The starting design is an antibody Fv directed at calpastatin from Prevotellaceae. The target sequence may represent just one domain of that protein.

Target: MNENEYNLQRFVDAQETEYATALSEIRSGGKRSHWIWYIFPQQKGLGHSYNSEYYGLDGTGEARAYLAHPLLGARLREISAALLKHKGRTTIRRLMGSQIDVLKLRTCMQLFDSISPGDIFAEVLDAFFNAKEE

Starting design: VH: EVQLVESGGGLVQPGGSLRLSCAASGFSVSRVIIHWVRQAPGKGLEWVARILAAQSSTRYADSVKGRFTISADTSKNTAYLQMNSLRAEDTAVYYCAKNNERTDSEAFLVWGQGTLVTVSS VL: DIQMTQSPSSLSASVGDRVTITCRASQDISNVFGEALAWYQQKPGKAPKLLIYWASTLQSGVPSRFSGSGSGTDFTLTISSLQPEDFATYYCQQTRSLPFTFGQGTKVEIK

This is the structural model for those sequences.
């Protein structure tokens, strides 16, 4: 198991208090608190803030380990499915609450689509990022 | 109240050493990145170093690499800048600074008041 | 390293004037999240104060007469109606990559 090569526990710990809130906010139409980095993880190197560095994934190797993790992978798919239930009913801008969080979601979905093509991540990209602007 | 307070500046001879402190209050240094920025008298701002204490990750400007060491003591909620082999061009007011951890901007929201380091014979 | 060049180095203006300061990066400082540029105000003897981040986002508590614009390599700070308390030196900063670098500053003097 490659989970011990990466500190995936940092995500498990952050999500213990934040995942239910994040899922509930997405399901209810997108009012949010501060959780994007540990719910929709980013590849390391895209920013230089604490959250960008500490919760940044170490390349595609850690992204694969994250997705293979029985809790983290299941949650990523679950909250992605919750986003898709809004397809055609609202914009991703309204769901995410800010343009920066829209872009973070996009980069997260692109990363996981790159390591798991034909998965739910491609569906999120098609539903919200290939549609015309609103 | 979120604050950063620098201390430890003073007059030192070339080749000497000095340790600056950046005491934090209202947040934990283990939850942020602390930066040091300096400003020579009458001059602009120069980034010097930063520490991500949670991962023991440090970065330095080329002008200070090998001479300065940034560190943190989380039990004292304080970051440090150990300055060795000091040169006249290191004379400056030294600020510690941090971003707003609630945003993704790396811009420096919180600054200390600064501490003056003078390197002179 | 990314070099930041400000223009002008200094200016004098009257209260109520529109003031424009420009900042040029030696290379594109955008990333996937936006423009990695900040503006600071510094008064004598004080630490810099953040005015604008992501090139155009006004920091909370900063008066709305301050605005920022630009993309890529060319950025502008505008003060729409200069006030007496705006006498200061202004710095741009790129945060695209370490080392973070600052412009040399623009001193604004009130006539």
């Amino acid at each position: 198991m490659n989970e011990n090569e990466y500190n995936l526990q940092r995500f498990v710990d952050a999500q213990e208090t934040e995942y239910a809130t994040a899922l509930s906010e997405i399901r209810s139409g997108g009012k949010r608190s501060h959780w994007i980095w540990y719910i929709f993880p980013q590849q390391k190197g895209l920013g230089h803030s604490y959250n960008s560095e500490y919760y940044g994934l170490d390349g595609t190797g850690e992204a694969r380990a994250y997705l293979a993790h029985p809790l983290l992978g299941a949650r990523l798919r679950e909250i992605s499915a919750a986003l898709l239930k809004h397809k055609g009913r609202t914009t991703i801008r309204r769901l995410m609450g800010s343009q920066i969080d829209v872009l973070k979601l996009r980069t997260c979905m692109q990363l996981f689509d790159s390591i798991s093509p034909g998965d739910i991540f491609a569906e999120v990209l098609d539903a919200f990022f290939n549609a015309k602007e609103e | 109240e979120v604050q950063l307070v620098e201390s430890g500046g003073g007059l030192v001879q070339p080749g000497g050493s000095l340790r600056l402190s950046c005491a934090a209050s209202g947040f934990s240094v283990s939850r942020v990145i602390i930066h040091w920025v300096r400003q020579a008298p009458g001059k602009g701002l120069e980034w010097v170093a930063r520490i991500l204490a949670a991962q023991s990750s440090t970065r330095y400007a080329d002008s200070v690499k090998g001479r300065f060491t940034i560190s943190a003591d989380t039990s004292k909620n304080t970051a440090y800048l150990q300055m060795n082999s000091l040169r006249a061009e290191d004379t400056a007011v030294y600020y510690c600074a941090k971003n707003n951890e609630r945003t993704d901007s790396e811009a420096f929201l919180v600054w200390g008041q600064g501490t003056l380091v003078t390197v002179s014979s | 390293d990314i070099q930041m060049t400000q223009s002008p180095s200094s200016l004098s203006a009257s209260v109520g004037d529109r003031v424009t300061i420009t900042c040029r990066a030696s290379q594109d400082i955008s990333n996937v999240f936006g423009e990695a540029l900040a503006w600071y105000q510094q008064k004598p003897g004080k630490a810099p104060k953040l005015l604008i981040y992501w090139a155009s986002t006004l920091q909370s508590g900063v008066p709305s007469r301050f605005s920022g614009s630009g993309s890529g390599t060319d950025f502008t700070l505008t003060i729409s109606s200069l006030q007496p308390e705006d006498f200061a030196t202004y710095y741009c900063q790129q945060t695209r990559s370490l080392p973070f670098t600052f412009g040399q500053g623009t001193k604004v003097e009130i006539k």

Binder residues carry the prefix H: or L: for the heavy or light chain and are numbered sequentially along each chain. Residues without a prefix, such as histidine H48, belong to the target.

The heavy chain covers the stretch from H48 to Y54, where a target loop runs into a helix, and its CDR-H3 also reaches H34, W37 and K104. The light chain meets H48 too, and lies against a largely nonpolar patch formed by L46, I100, L103, K104 and T107. All structures and binding effects described here are computed predictions, and none has been measured experimentally.

## Design 1: H:L52→R

What happens when H:L52→R puts a charge into CDR-H2?

The swap is computed to be strongly unfavorable. Leucine rests against the ring of Y50, a natural partner for a compact nonpolar side chain. Arginine may be too long and polar for that spot, but the variant cannot be placed reliably on the target, so its contacts are unknown. Leucine stays.

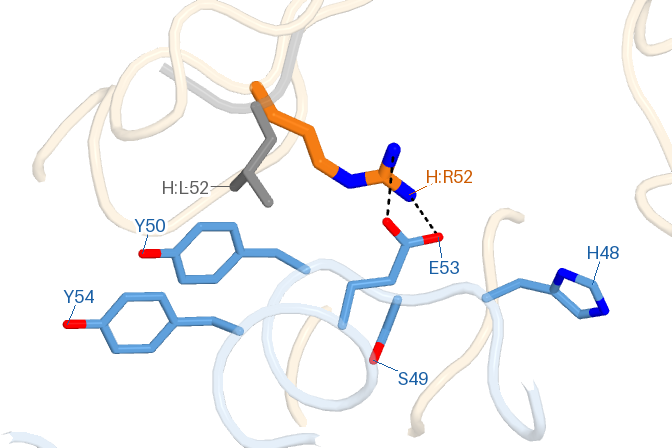
H:L52→R near target Y50, E53 and Y54, with the old side chain in gray, the new one in orange and target residues in blue. The close-ups each come from a single predicted structure, whose polar contacts are dashed; the text counts only contacts that most of the models share.

## Design 2: H:D104→V

How does the starting design respond to H:D104→V in CDR-H3?

This change is computed to be unfavorable. Aspartate lies against W37 and K104, making a hydrogen bond to the first and a salt bridge to the second. Valine's side chain can form neither bond. A branched, wholly nonpolar residue may suit this site poorly, though there is no dependable structure to check, and the swap is dropped.

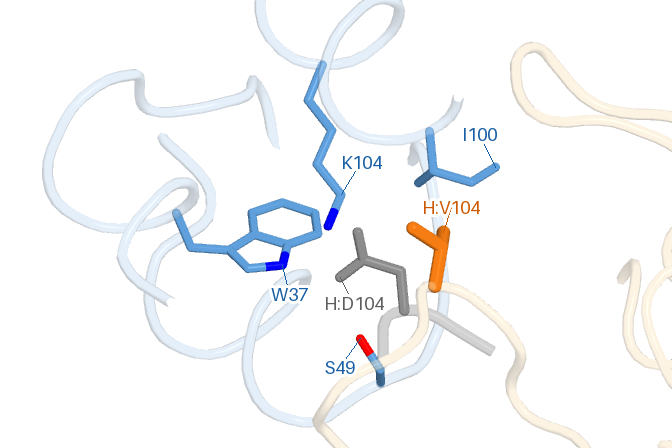
H:D104→V with target W37, S49, I100 and K104.

## Design 3: H:R102→E

What does reversing a charge in CDR-H3 with H:R102→E do?

The reversal is computed to be favorable, and this becomes the working design. Arginine leans on H34, whereas glutamate only grazes it. Nearby, H:D104 gains hydrogen bonds to S49 and S52, while L:F33 loses contact with I100. An acid may be a better neighbor for the histidine, or it may let the loop settle differently.

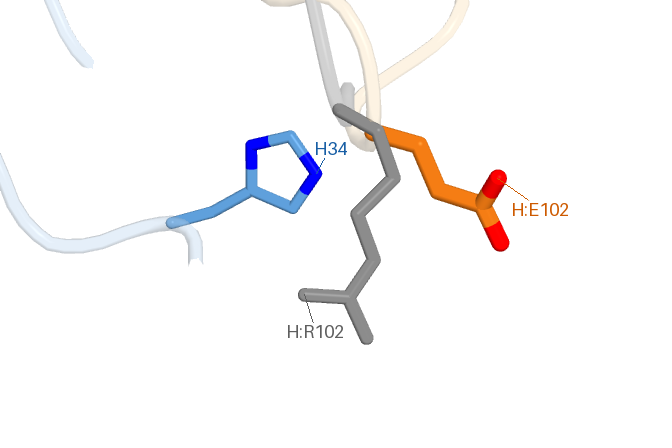
H:R102→E beside target H34.

## Design 4: H:D104→S

With H:E102 in place, how does H:D104→S fare?

Serine is computed to be favorable and is carried forward. Aspartate's hydrogen bonds to W37, S49 and S52 and its salt bridge give way to a hydrogen bond with K104. Meanwhile H:E101 gains hydrogen bonds to S49 and the backbones of Y50 and N51, although H:I33 leaves E53 and H:Q55 loses its bond to the Y54 backbone. The salt bridge appears dispensable, perhaps because a small, neutral, polar residue lets the rest of this acidic loop fit better.

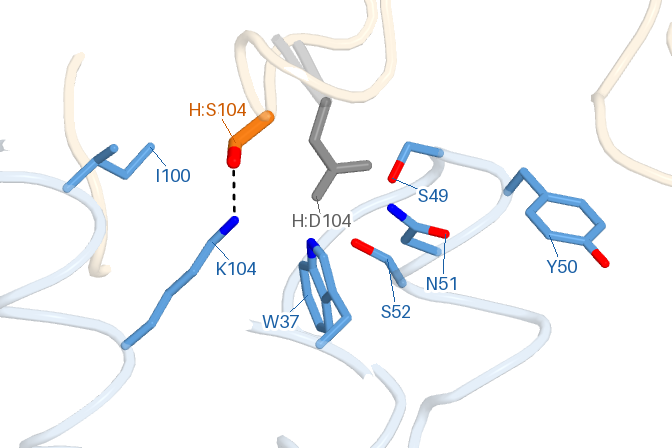
H:D104→S among target W37, S49, N51, S52 and K104.

## Design 5: H:N99→E

What follows when H:N99→E adds an acid near the start of CDR-H3?

The result is computed to be strongly unfavorable, so asparagine remains. It only brushes S49, and glutamate makes similarly faint contact with H48, S49 and Y50. Further along, H:E101 loses its hydrogen bond to the Y50 backbone and H:E102 loses one to H34. In this setting the new charge may disturb the loop without finding a partner of its own.

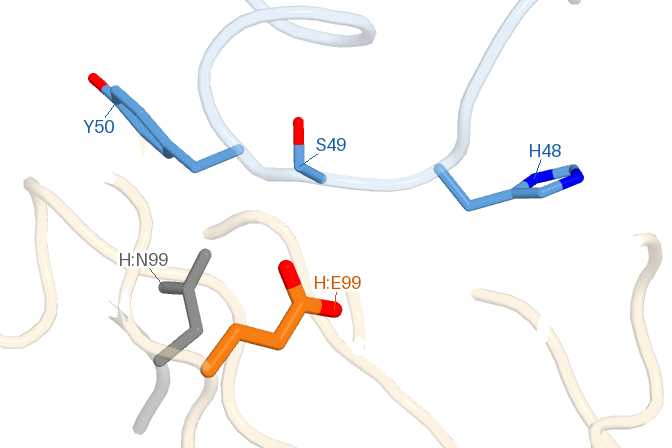
H:N99→E near target H48, S49 and Y50.

## Design 6: H:E106→H

Toward the other end of CDR-H3, what is the effect of H:E106→H?

Histidine here is computed to be highly unfavorable. Glutamate hydrogen-bonds to the backbone of H48 and fits against H48 and S49. A carboxylate is a good acceptor for a backbone amide, and a shorter, mostly neutral ring may not reproduce that geometry. The variant's modelled position is too uncertain to confirm this. The working design keeps glutamate.

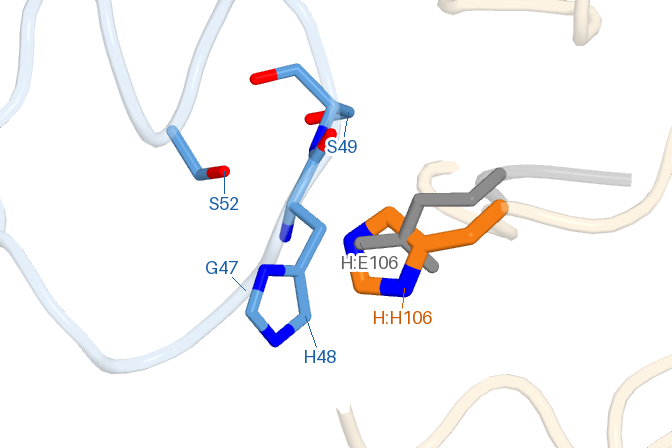
H:E106→H alongside target G47, H48, S49 and S52.

## Design 7: H:E102→T

How does H:E102→T, a shorter and uncharged choice, compare?

It is computed to be unfavorable and is set aside. In the working design, glutamate now both touches H34 and hydrogen-bonds to it. Threonine keeps the contact but loses the bond. Since arginine also touched H34 and fared worse than glutamate, the histidine seems to prefer an acidic partner to contact alone.

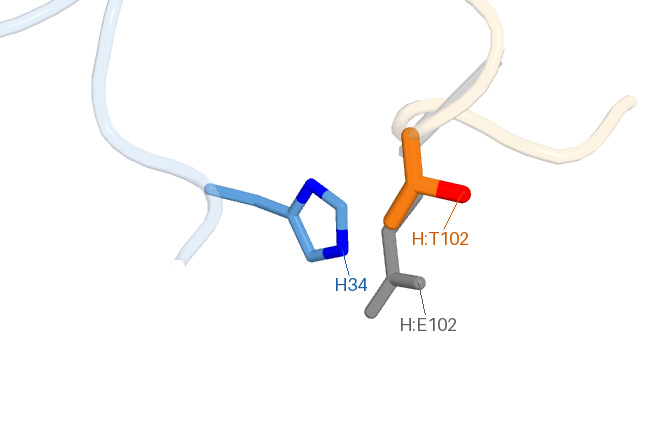
H:E102→T next to target H34.

## Design 8: L:L98→T

In CDR-L3, what comes of L:L98→T?

The swap is computed to be unfavorable, and leucine is retained. Leucine just reaches H48, while threonine has no lasting contact with the target. A larger nonpolar side chain may help enclose the histidine, though so light a contact is only a partial explanation.

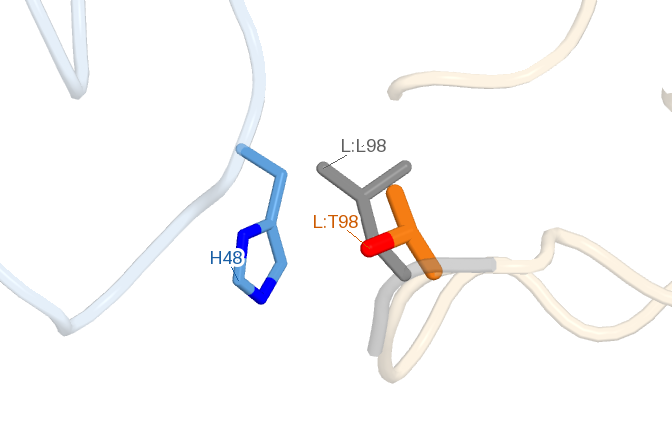
L:L98→T near target H48.

## Design 9: L:G34→Y

What happens when L:G34→Y places a ring in CDR-L1?

Tyrosine is computed to be favorable and joins the working design. Glycine has no consistent contact with the target, but the new ring lies against I100, plausibly covering exposed nonpolar surface.

The heavy chain adjusts as well. H:Q55 bonds to the Y54 backbone, the H:E102 backbone bonds to H34, and H:S104 settles against W37. H:E101 gives up its hydrogen bonds to S49 and the Y50 backbone, along with its packing against Y50. The benefit may therefore involve a wider change in fit.

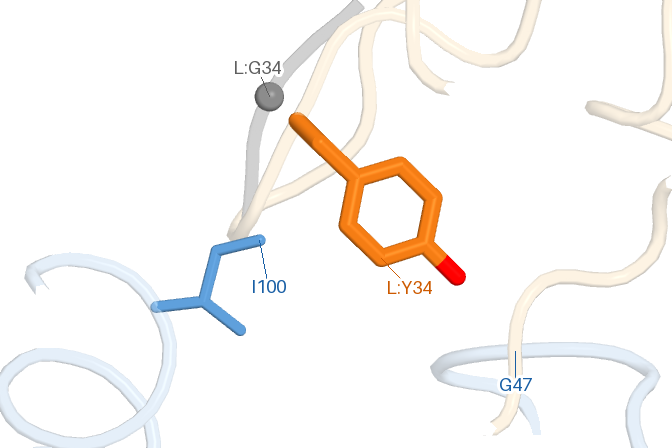
L:G34→Y with target G47 and I100.

## Design 10: H:S104→Y

How does a tyrosine fare in CDR-H3, through H:S104→Y?

This one is computed to be about neutral, so serine stays. Serine's hydrogen bonds, now to W37 and N51, are exchanged for ring contacts with H34, W37 and N51, while the backbone bond to S49 persists. H:I33 shifts from S49 to E53, and H:E102 loses its backbone bond to H34. Added packing may roughly repay the lost hydrogen bonds.

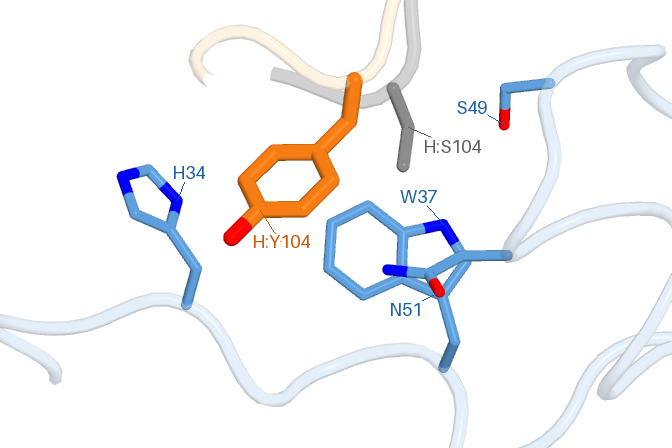
H:S104→Y among target H34, W37, S49 and N51.

## Design 11: H:R50→Y

What does trading a charge for a ring with H:R50→Y do in CDR-H2?

Predicted binding is essentially unchanged, and arginine is kept. Both side chains only skim E53, so there may be little to lose or gain locally. The backbone bond from H:E102 to H34 disappears without an evident cost.

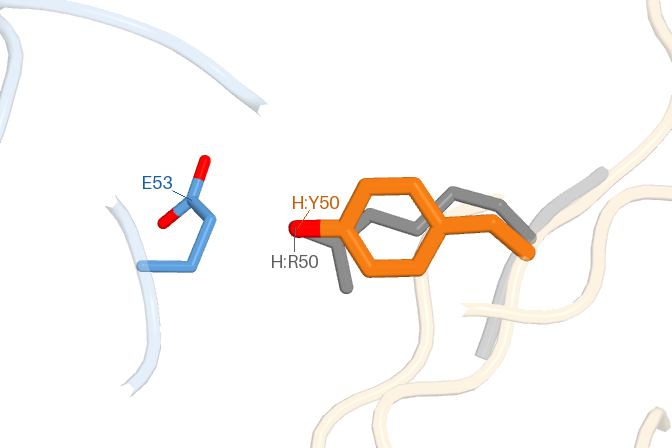
H:R50→Y beside target E53.

## Design 12: L:L98→I

How does CDR-L3 respond to L:L98→I?

The swap is computed to be neutral and is not adopted. Isoleucine grazes H48 just as leucine does. Elsewhere, H:R50 gains a salt bridge to E53 and H:E102 loses its backbone bond to H34. Taken with the threonine result, this suggests that nonpolar bulk matters more here than where the side chain branches.

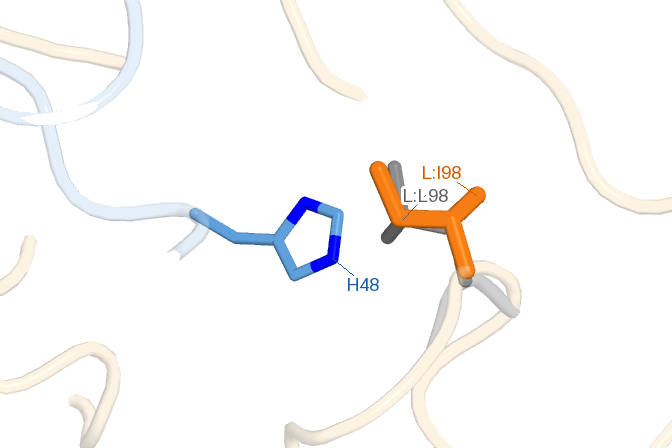
L:L98→I next to target H48.

## Design 13: H:N99→I

What if H:N99→I makes this CDR-H3 position nonpolar?

The computed effect is negligible, leaving asparagine in place. Isoleucine sits firmly against S49, where asparagine only brushes S49 and Y50. H:E106 also gains contact with G47, but H:S104 loses its backbone bond to S49. These gains and losses may simply cancel.

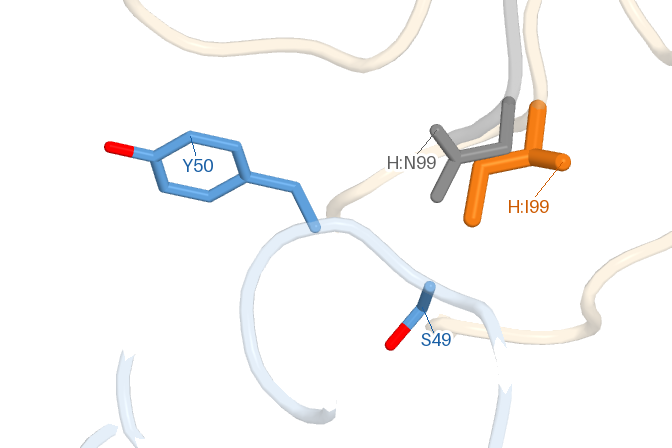
H:N99→I near target S49 and Y50.

## Design 14: L:F33→V

In CDR-L1, what is the outcome of L:F33→V?

Valine is computed to be unfavorable, and phenylalanine stays. The ring spans L46, L103, K104 and T107. Valine keeps the first three and exchanges T107 for I100, while L:N31 comes against L46. Although the list of neighbors looks no poorer, the smaller side chain probably buries less of this nonpolar patch.

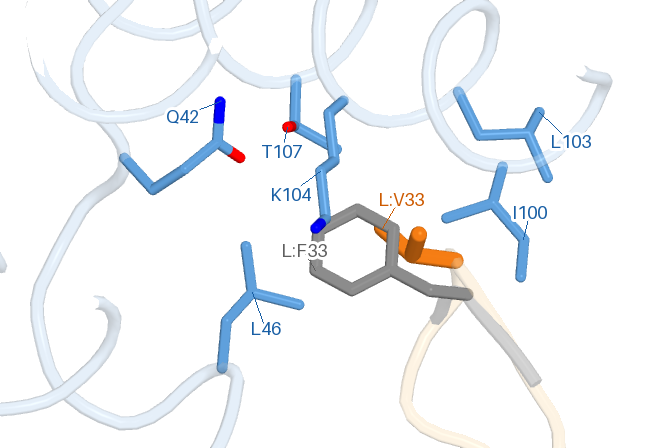
L:F33→V with target L46, I100, L103, K104 and T107.

## Design 15: H:N99→E

How does H:N99→E fare in the current working design?

Here it is computed to be favorable and is carried forward. In place of asparagine's faint contacts, glutamate lies against S49 and hydrogen-bonds to the Y50 backbone. Y50 sits at the start of a helix, where free backbone amides often welcome a carboxylate. H:R50 also gains a salt bridge to E53, and H:E101 and H:E102 settle against Y50 and H34, respectively. S49 loses its contact with H:I33 and its bond to the H:S104 backbone.

The same swap is strongly unfavorable in design 5, which differs in sequence only by lacking L:G34→Y. That light-chain tyrosine may seat the binder so that glutamate can reach its partner.

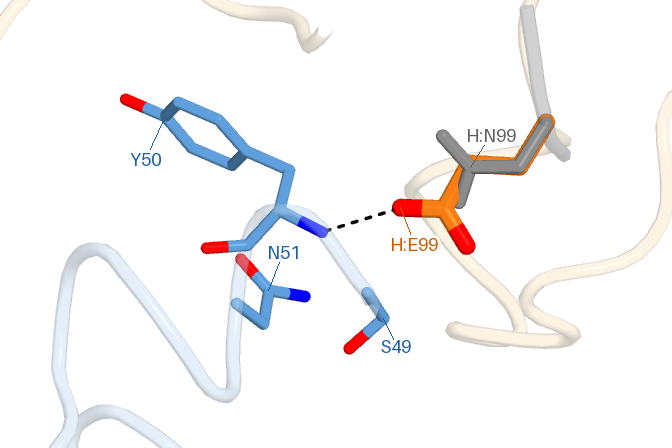
H:N99→E alongside target S49, Y50 and N51.

## Design 16: L:L37→F

What does the bulkier side chain of L:L37→F do in CDR-L1?

It is computed to make no real difference, and leucine remains. Neither residue holds a contact with the target, which probably explains why the extra bulk goes unnoticed.

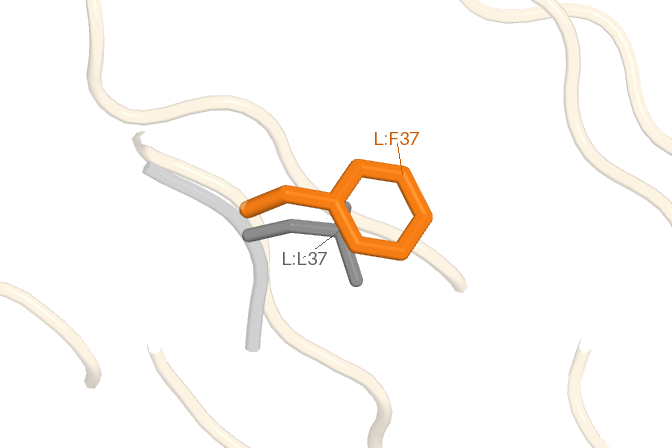
L:L37→F, with no target residue near enough to show.

## Design 17: L:V32→R

How does adding a charge to CDR-L1 with L:V32→R turn out?

Arginine is computed to be unfavorable, so valine is kept. Valine lightly touches L46, L103 and T107, and arginine grazes only the latter two. A charge may be unwelcome beside this nonpolar surface, but such marginal contacts do not settle the cause.

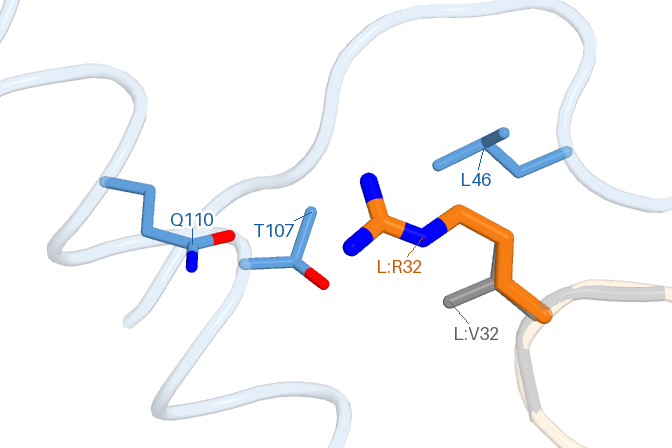
L:V32→R near target L46, T107 and Q110.

## What the target wants

The best overall is design 15, which combines H:N99→E, H:R102→E, H:D104→S and L:G34→Y. It is predicted to bind far better than the starting design, and its interface is modelled with confidence.

Final design: VH: EVQLVESGGGLVQPGGSLRLSCAASGFSVSRVIIHWVRQAPGKGLEWVARILAAQSSTRYADSVKGRFTISADTSKNTAYLQMNSLRAEDTAVYYCAKENEETSSEAFLVWGQGTLVTVSS VL: DIQMTQSPSSLSASVGDRVTITCRASQDISNVFYEALAWYQQKPGKAPKLLIYWASTLQSGVPSRFSGSGSGTDFTLTISSLQPEDFATYYCQQTRSLPFTFGQGTKVEIK

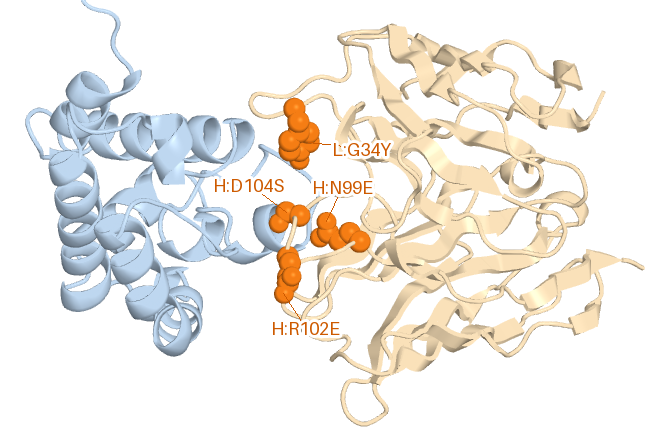
The whole final complex, with the target in pale blue, the binder in pale orange and side chains that differ from the start as orange spheres.

The predictions favor an acidic CDR-H3 that hydrogen-bonds to the target backbone, with H:E106 at H48 and, provided L:Y34 is present, H:E99 at Y50. They also favor H:E102 beside H34. At H:104, near W37 and N51, a neutral residue with a hydroxyl serves well, with serine and tyrosine about equal.

Around this polar center, they favor aromatic and nonpolar cover: L:F33 across L46, L103, K104 and T107, L:Y34 on I100, H:L52 on Y50, and leucine or isoleucine at L:98 beside H48.

They disfavor arginine at H:52, H:102 and L:32, histidine at H:106, valine at H:104 and L:33, and threonine at H:102 and L:98. Each preference comes from a particular sequence background, and as H:99 shows, a swap on one chain can reverse the predicted effect of a swap on the other.